# Side-chain replacements in a minibinder against a Burkholderiaceae response regulator

The target is a two-component system response regulator from Burkholderiaceae.

Target sequence: MNRENKIKIVVADDRPVVLYGLQSWFESHERFSVSLCVRSTDQLLARLKIARYDLIVLSGGMEGAQADDFALLRALRDAYPQTPIVAFTDSTDAHVLADMQRAGAAGLVSMREEARAFERVCERVISGATEIVSPRIAACCDAAAAPAWFDASPDYDLVRMSVRQFLARI

Starting binder sequence: SEERLRRAKEEALDLFDRFLESTDPDERAELVERFARVATANFSSAAVDELKAVLSRNLNGFSARELYILDDVHEEARQ

Modelled complex:
């Protein structure tokens, strides 16, 4: 077996906090690397012309949910059909989510997921799967399909303790 | 200066606890903004960057509106 190469992710989001967060989620990952972060459609398209990436993550409105406009998704599907696209969205509208998949998103991840759910969707779409959704997206489309252990309410204990520990350290 | 930092840490924690307990989107936005402003006004630049990293690792605790507020305050402070 050839030496394992990390899967190269490009993330497009105009919010530095999200870009930093996604980089942090994958910083120590054995299989994935956030190789590029861009803050605009123009930056994304320019870099795709000169470099190859294994996975595109769209969010920050570039996935099209807020404007209900999936032109970028369709353009990327048409220009780079071998590169899967994951939409990272806070939309809960089942029609918008279905349109995102139809426009070319192989995977949908809720912005409310923990890192492991995002990671699992990425692994599935890299393997060639489509119509992959994270648990919270599945719950938006069909509440009966959500696993019984799945709690749609945010678990704030972890972030509360993380902030408390940070404040204690400084 | 040590007392100022201690008071700022207590205020930041109180604001963050209240933010997490609020279910009103407008109140959450106000509280998270006040939290971020207390931090940027009173903590070192390095500590603010570390706080941003802590919050970024917990994206699932914030709405998109709240993330934009955090980014705006942090970028304003870096100017």
């Amino acid at each position: 077996m050839n030496r394992e190469n990390k899967i190269k992710i490009v993330v497009a989001d105009d919010r530095p906090v999200v870009l930093y967060g996604l980089q942090s989620w994958f910083e120590s990952h054995e299989r994935f690397s956030v190789s590029l972060c861009v803050r605009s459609t123009d930056q994304l398209l320019a870099r795709l012309k000169i470099a190859r990436y294994d996975l595109i993550v769209l969010s920050g409105g570039m996935e099209g949910a807020q404007a209900d406009d999936f032109a970028l998704l369709r353009a990327l599907r048409d220009a780079y059909p071998q590169t899967p696209i994951v939409a990272f969205t806070d939309s809960t509208d089942a029609h918008v989510l279905a349109d995102m998949q139809r426009a070319g998103a192989a995977g949908l991840v809720s912005m409310r997921e923990e890192a492991r759910a995002f990671e699992r969707v990425c692994e599935r779409v890299i393997s060639g799967a489509t119509e992959i959704v994270s648990p919270r997206i599945a719950a938006c489309c069909d509440a009966a399909a959500a696993p019984a252990w799945f709690d749609a309410s945010p678990d704030y204990d972890l972030v509360r303790m993380s902030v408390r520990q940070f404040l204690a350290r400084i | 200066s040590e007392e100022r930092l201690r008071r700022a840490k207590e205020e930041a924690l109180d604001l963050f606890d209240r933010f997490l307990e609020s279910t009103d989107p407008d109140e959450r936005a106000e509280l998270v903004e006040r939290f971020a402003r207390v931090a940027t006004a009173n903590f070192s630049s390095a500590a603010v960057d570390e706080l941003k990293a802590v919050l970024s690792r917990n994206l699932n605790g914030f709405s998109a509106r709240e993330l934009y507020i955090l980014d705006d305050v942090h970028e304003e402070a870096r100017q």

Every structure and binding outcome here comes from computation, not measurement.

## L13→A/K52→Y

In the starting binder, L13 on helix 1 rests against target R164 and L167, and K52 on helix 3 meets target V17. The predicted effect of L13→A/K52→Y on binding is favorable, and this variant becomes the parent sequence.

A13 only grazes target L167, and Y52 only grazes target V17. Binder A12 now packs against L167, while binder K9 stops doing so. These contacts do not explain the gain, and neither replacement can be credited alone.

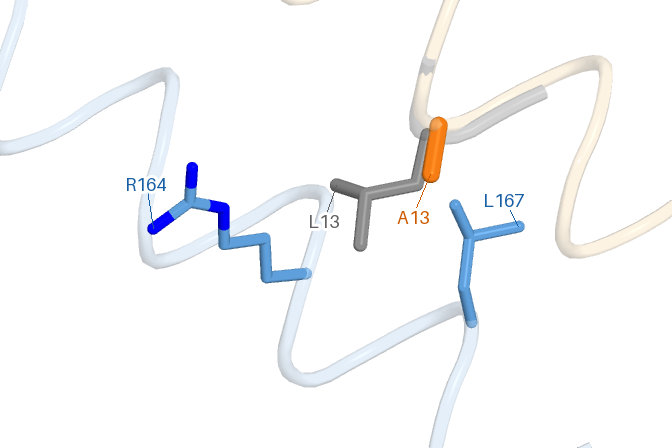
L13→A beside target R164 and L167, with the old side chain gray, the new one orange and target residues blue. In every panel, a dashed line is a polar contact in that particular model; the text goes by what most predictions agree on, which may be fewer bonds.

## L51→P

Binder L51, on helix 3, lies against target F166. The predicted outcome of L51→P is a large loss of binding, so leucine stays.

No reliable bound arrangement emerges. Proline lacks the backbone hydrogen bond donor that a helix relies on, so it may distort helix 3.

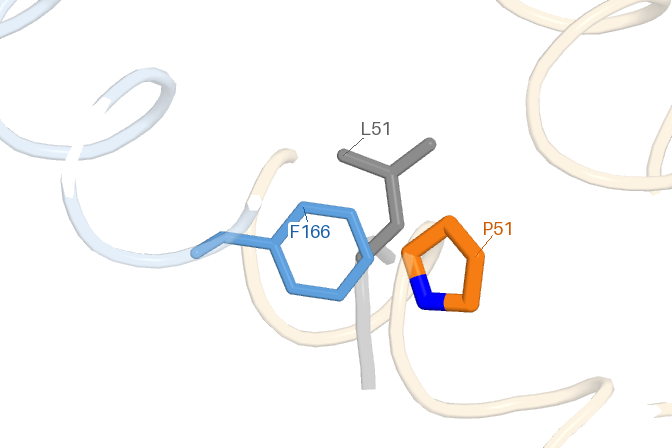
L51→P, shown with target F166.

## L51→R

Arginine now replaces the same leucine beside target F166. Set against the parent sequence, this variant is a far weaker predicted binder and is dropped.

Again the binder cannot be placed with confidence. Arginine suits helices, so the likely problem is its charge in a nonpolar site.

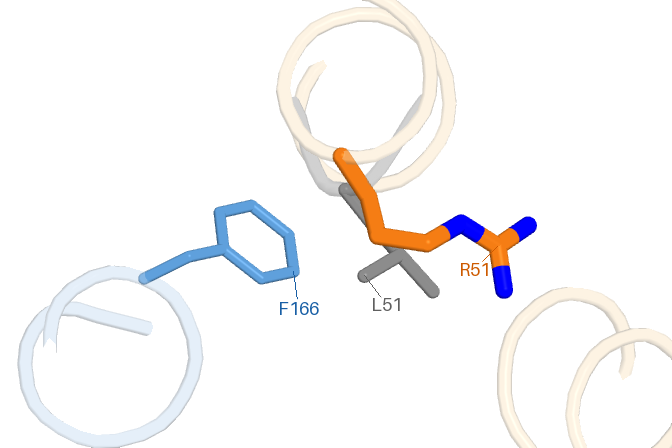
L51→R, shown with target F166.

## L59→F/Y68→R

Binder L59 on helix 3 touches target V17 and V18. Binder Y68 on helix 4 lies against target D14 and R15, hydrogen bonding to D14 and the backbone of target G60. According to the model, L59→F/Y68→R likely has little effect on binding, and neither replacement is kept.

The binder shifts: F59 meets target P154, Y156 and V159, while R68 finds no lasting partner. Binder N58 gains contact with target L158 and S162, but binder F35 and F43 lose target V163 and F166, respectively. The gains and losses may cancel.

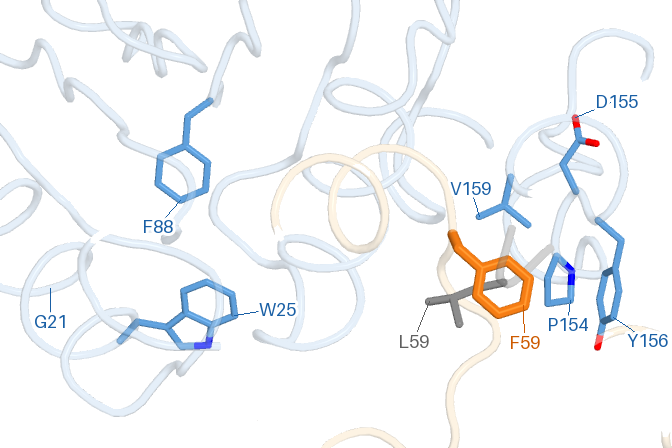
L59→F among target G21, W25, F88, P154, D155, Y156 and V159.

## E21→W

Binder E21, on helix 1, only brushes target R160. In this binder, E21→W is predicted to reduce binding, so glutamate remains.

Tryptophan makes equally little contact with R160, and binder K9 regains its packing against target L167. The contacts leave the loss unexplained, although removing a negative charge near an arginine could weaken electrostatic attraction.

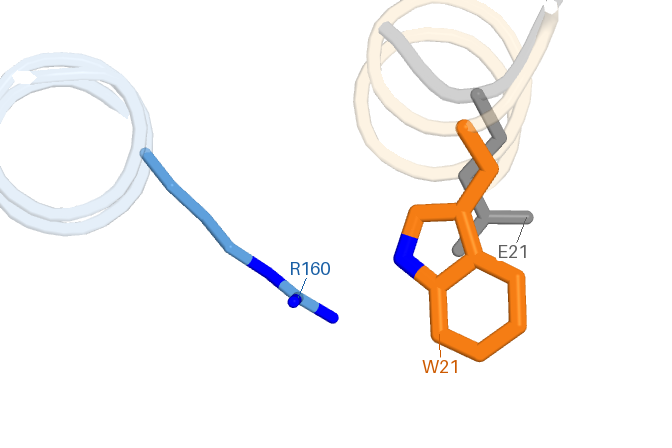
E21→W near target R160.

## A64→S

Binder A64, on helix 4, sits against target D90. The computed effect of A64→S on binding is strongly favorable, and serine enters the parent sequence.

S64 keeps the D90 contact and adds a hydrogen bond to target R15. Elsewhere, binder K9 packs against target L167, and the backbone of binder R57 hydrogen bonds to target W25. A hydroxyl probably suits these charged target loops because it offers a polar partner with little added bulk.

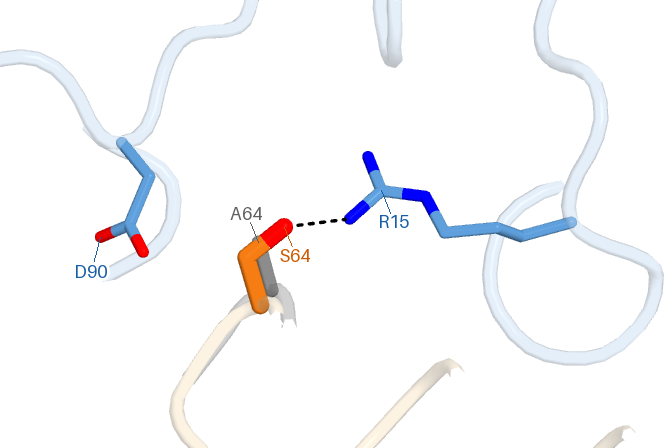
A64→S with target R15 and D90.

## L51→M

Methionine replaces binder L51, the helix 3 neighbor of target F166. The modelled outcome is no real change in binding, and leucine is retained.

M51 also lies against F166. Taken with proline and arginine, this suggests that the position needs a nonpolar, helix-compatible residue but allows some freedom of shape.

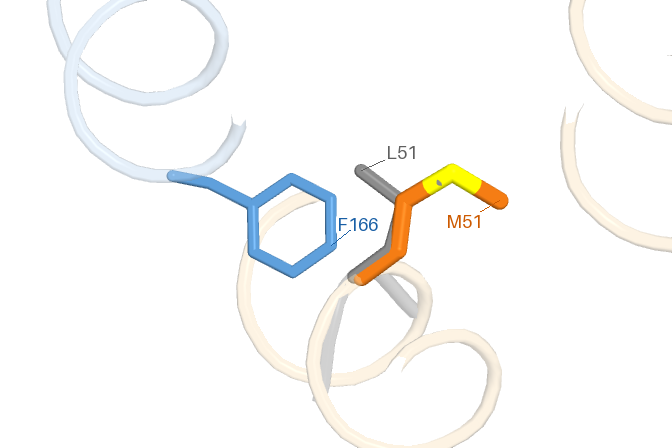
L51→M beside target F166.

## D71→W

Binder D71, on helix 4, fits against target R15, P16 and V17 and hydrogen bonds to the V17 backbone. Compared with the parent sequence, the D71→W variant is expected to bind much more weakly, and it is set aside.

W71 still touches R15 and P16 but loses V17, including the hydrogen bond. Binder R28 also loses its hydrogen bond to target Y156, and binder L59 leaves target W25. A compact carboxylate can accept a hydrogen bond from a backbone amide, a role that the bulky indole probably cannot fill.

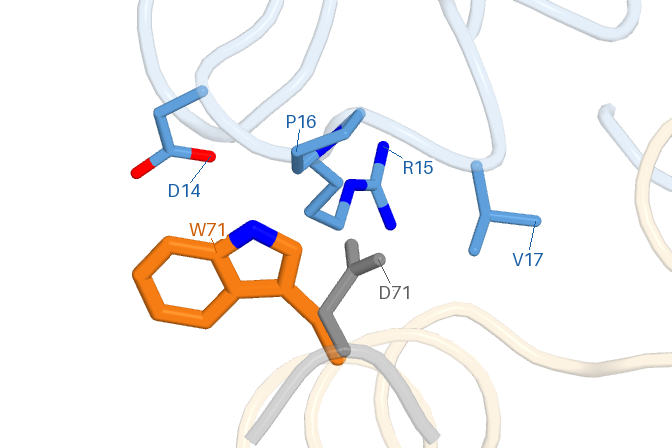
D71→W with target D14, R15, P16 and V17.

## S56→A

Binder S56, on helix 3, contacts target V17 and Y20. From what the model says, S56→A likely enhances binding, so it joins the parent sequence.

A56 keeps both neighbors, and binder L59 gains contact with target G21. Alanine plausibly helps by removing a hydroxyl from a largely nonpolar spot and by favoring the helix.

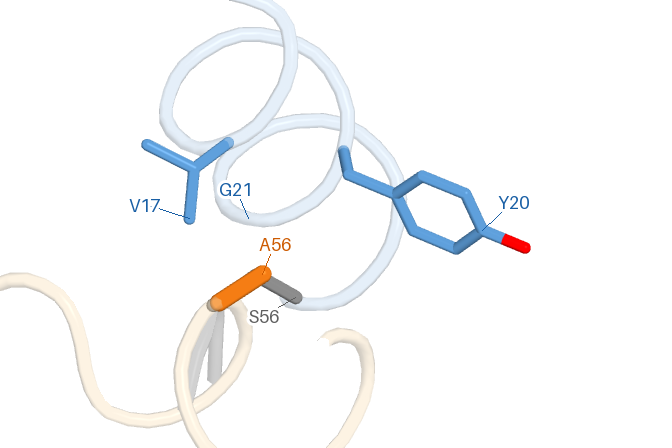
S56→A beside target V17, Y20 and G21.

## F43→Y

F43, in a binder loop, touches target F166, L167 and I170. Here F43→Y leaves predicted binding about the same and is not carried forward.

Y43 retains L167 and I170 but loses F166, which suggests that this position need not reach the whole hydrophobic patch.

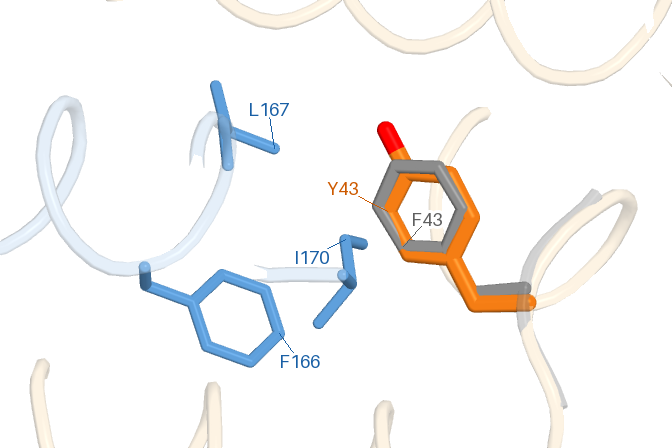
F43→Y with target F166, L167 and I170.

## F16→Y

Binder F16, on helix 1, rests on target V159 and V163. The prediction rates the effect of F16→Y on binding as unfavorable, so phenylalanine stays.

Y16 touches the same valines, but binder A12 and L20 lose target L167 and V159, respectively. Binder E21 gains a salt bridge to target R160, and binder R57 trades packing for a hydrogen bond at target S24. The added hydroxyl, tolerated at binder position 43, may here disturb a close nonpolar fit.

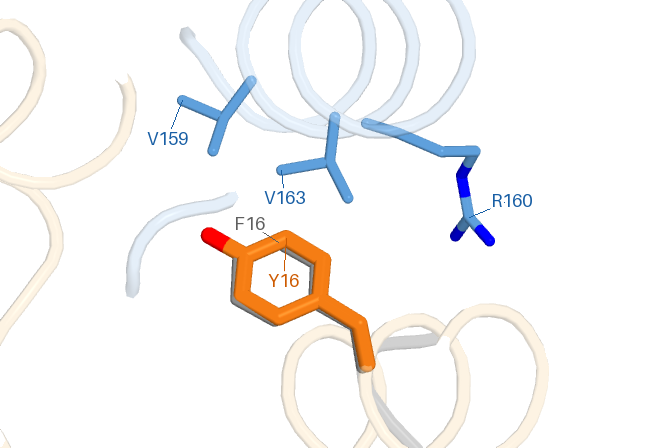
F16→Y near target V159, R160 and V163.

## F43→L

Leucine replaces binder F43, the loop residue lying against target F166, L167 and I170. The computed outcome is no appreciable change in binding, and the parent sequence stands.

L43 reaches only I170, and binder A12 loses target L167. An aromatic ring appears unnecessary at this position.

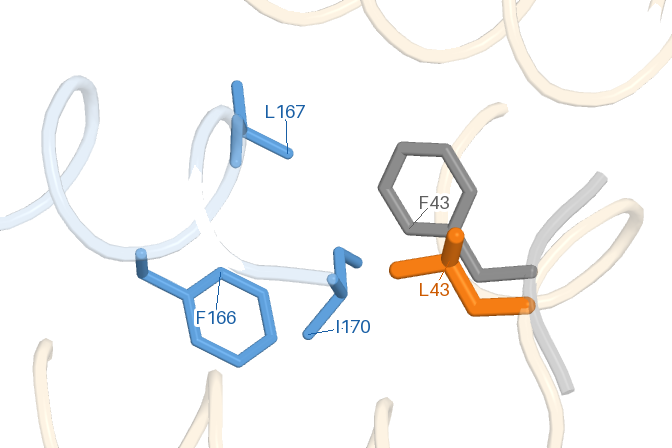
F43→L with target F166, L167 and I170.

## A12→L

Binder A12, on helix 1, contacts target L167. The A12→L variant is predicted to bind about as well as the parent sequence and is not adopted.

L12 meets the same target leucine, while binder L59 loses target V18. The larger side chain finds no additional partner, which may be why it brings no benefit.

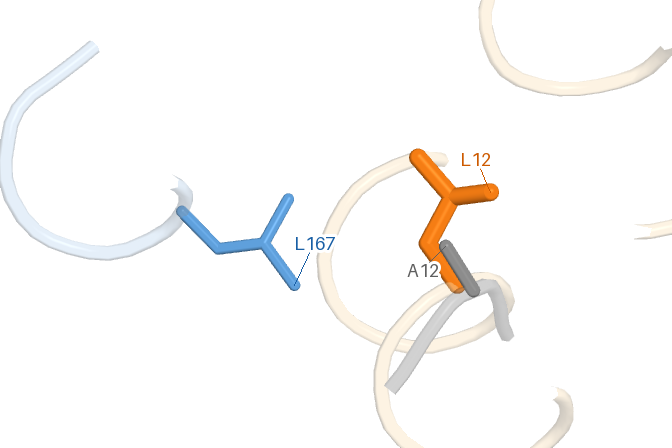
A12→L beside target L167.

## Y68→E

Binder Y68, on helix 4, lies against target D14 and R15 and hydrogen bonds to D14. The model suggests that Y68→E has little effect on binding, so tyrosine remains.

E68 keeps only the R15 contact, and binder L59 loses target V18. As in the earlier variant containing R68, the hydrogen bond to D14 seems dispensable.

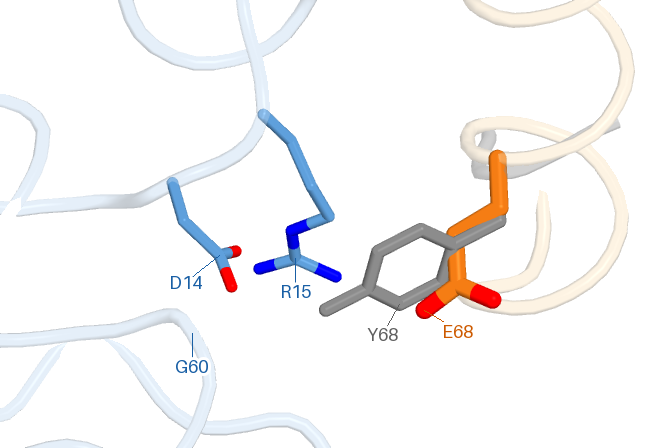
Y68→E with target D14, R15 and G60.

## E21→D/G61→A

Binder E21 on helix 1 has no stable partner on the target, and binder G61 on helix 3 just skims target R112 and Y156. In this binder, E21→D/G61→A does not appreciably alter predicted binding, and neither replacement is kept.

D21 forms a salt bridge with target R160, and A61 packs against target Y156 and V159. Binder A47 gains target I170, while binder F62 loses target V159. Added contacts evidently do not guarantee a predicted gain, though the pairing could hide opposing effects.

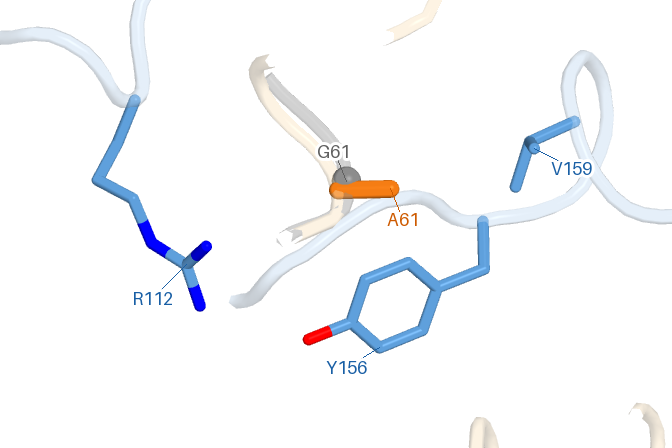
G61→A near target R112, Y156 and V159.

## A56→I

Binder A56, on helix 3, nestles against target V17 and Y20. The predicted effect of A56→I on binding is strongly unfavorable, so alanine is retained.

I56 touches both residues plus target G21, and binder E75 gains a salt bridge to target R39. However, binder F43, R57 and F62 lose their packing against target F166, S24 and V159, respectively. The larger, branched side chain probably wedges the surfaces apart. Together, serine, alanine and isoleucine point to a site that prefers a residue both small and nonpolar.

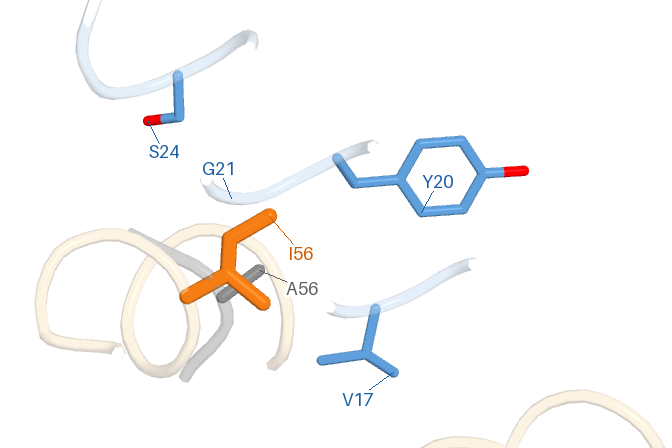
A56→I among target V17, Y20, G21 and S24.

## The final sequence

The best design overall carries L13→A/K52→Y/S56→A/A64→S and is predicted to bind far better than the starting binder.

Final binder sequence: SEERLRRAKEEAADLFDRFLESTDPDERAELVERFARVATANFSSAAVDELYAVLARNLNGFSSRELYILDDVHEEARQ

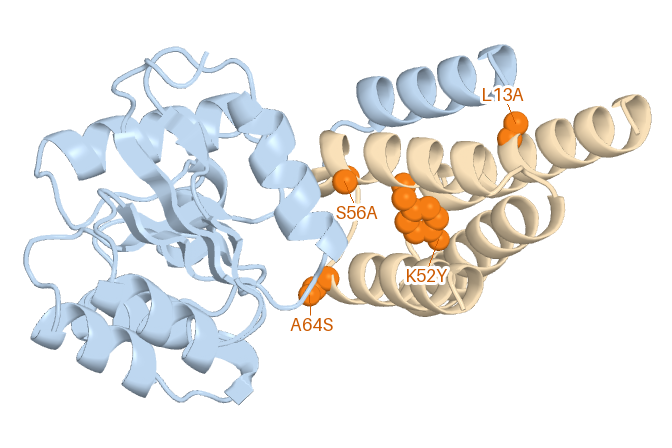
The final complex, with the target pale blue, the binder pale orange and side chains that differ from the start as orange spheres.

## What this target wants from a binder

The predictions favor nonpolar cover for the target's C-terminal helix. Binder F16 lies on target V159 and V163 and fares better than tyrosine, while leucine or methionine at binder position 51 suits target F166. Salt bridges flank this patch, from binder D17 to target R160 and R164 and from binder E50 to target R169, although no variant tests them.

At the target's N-terminal helix and nearby loops, the predictions favor compact side chains. These are alanine at binder position 56 against target V17 and Y20, serine at 64 hydrogen bonding to target R15 and D90, and aspartate at 71 engaging the target V17 backbone. Binder positions 12, 43 and 68 appear more forgiving.

The predicted losses argue against proline or arginine at binder position 51, bulk at 56, an added hydroxyl at 16, and tryptophan in place of the acidic residues at 21 and 71.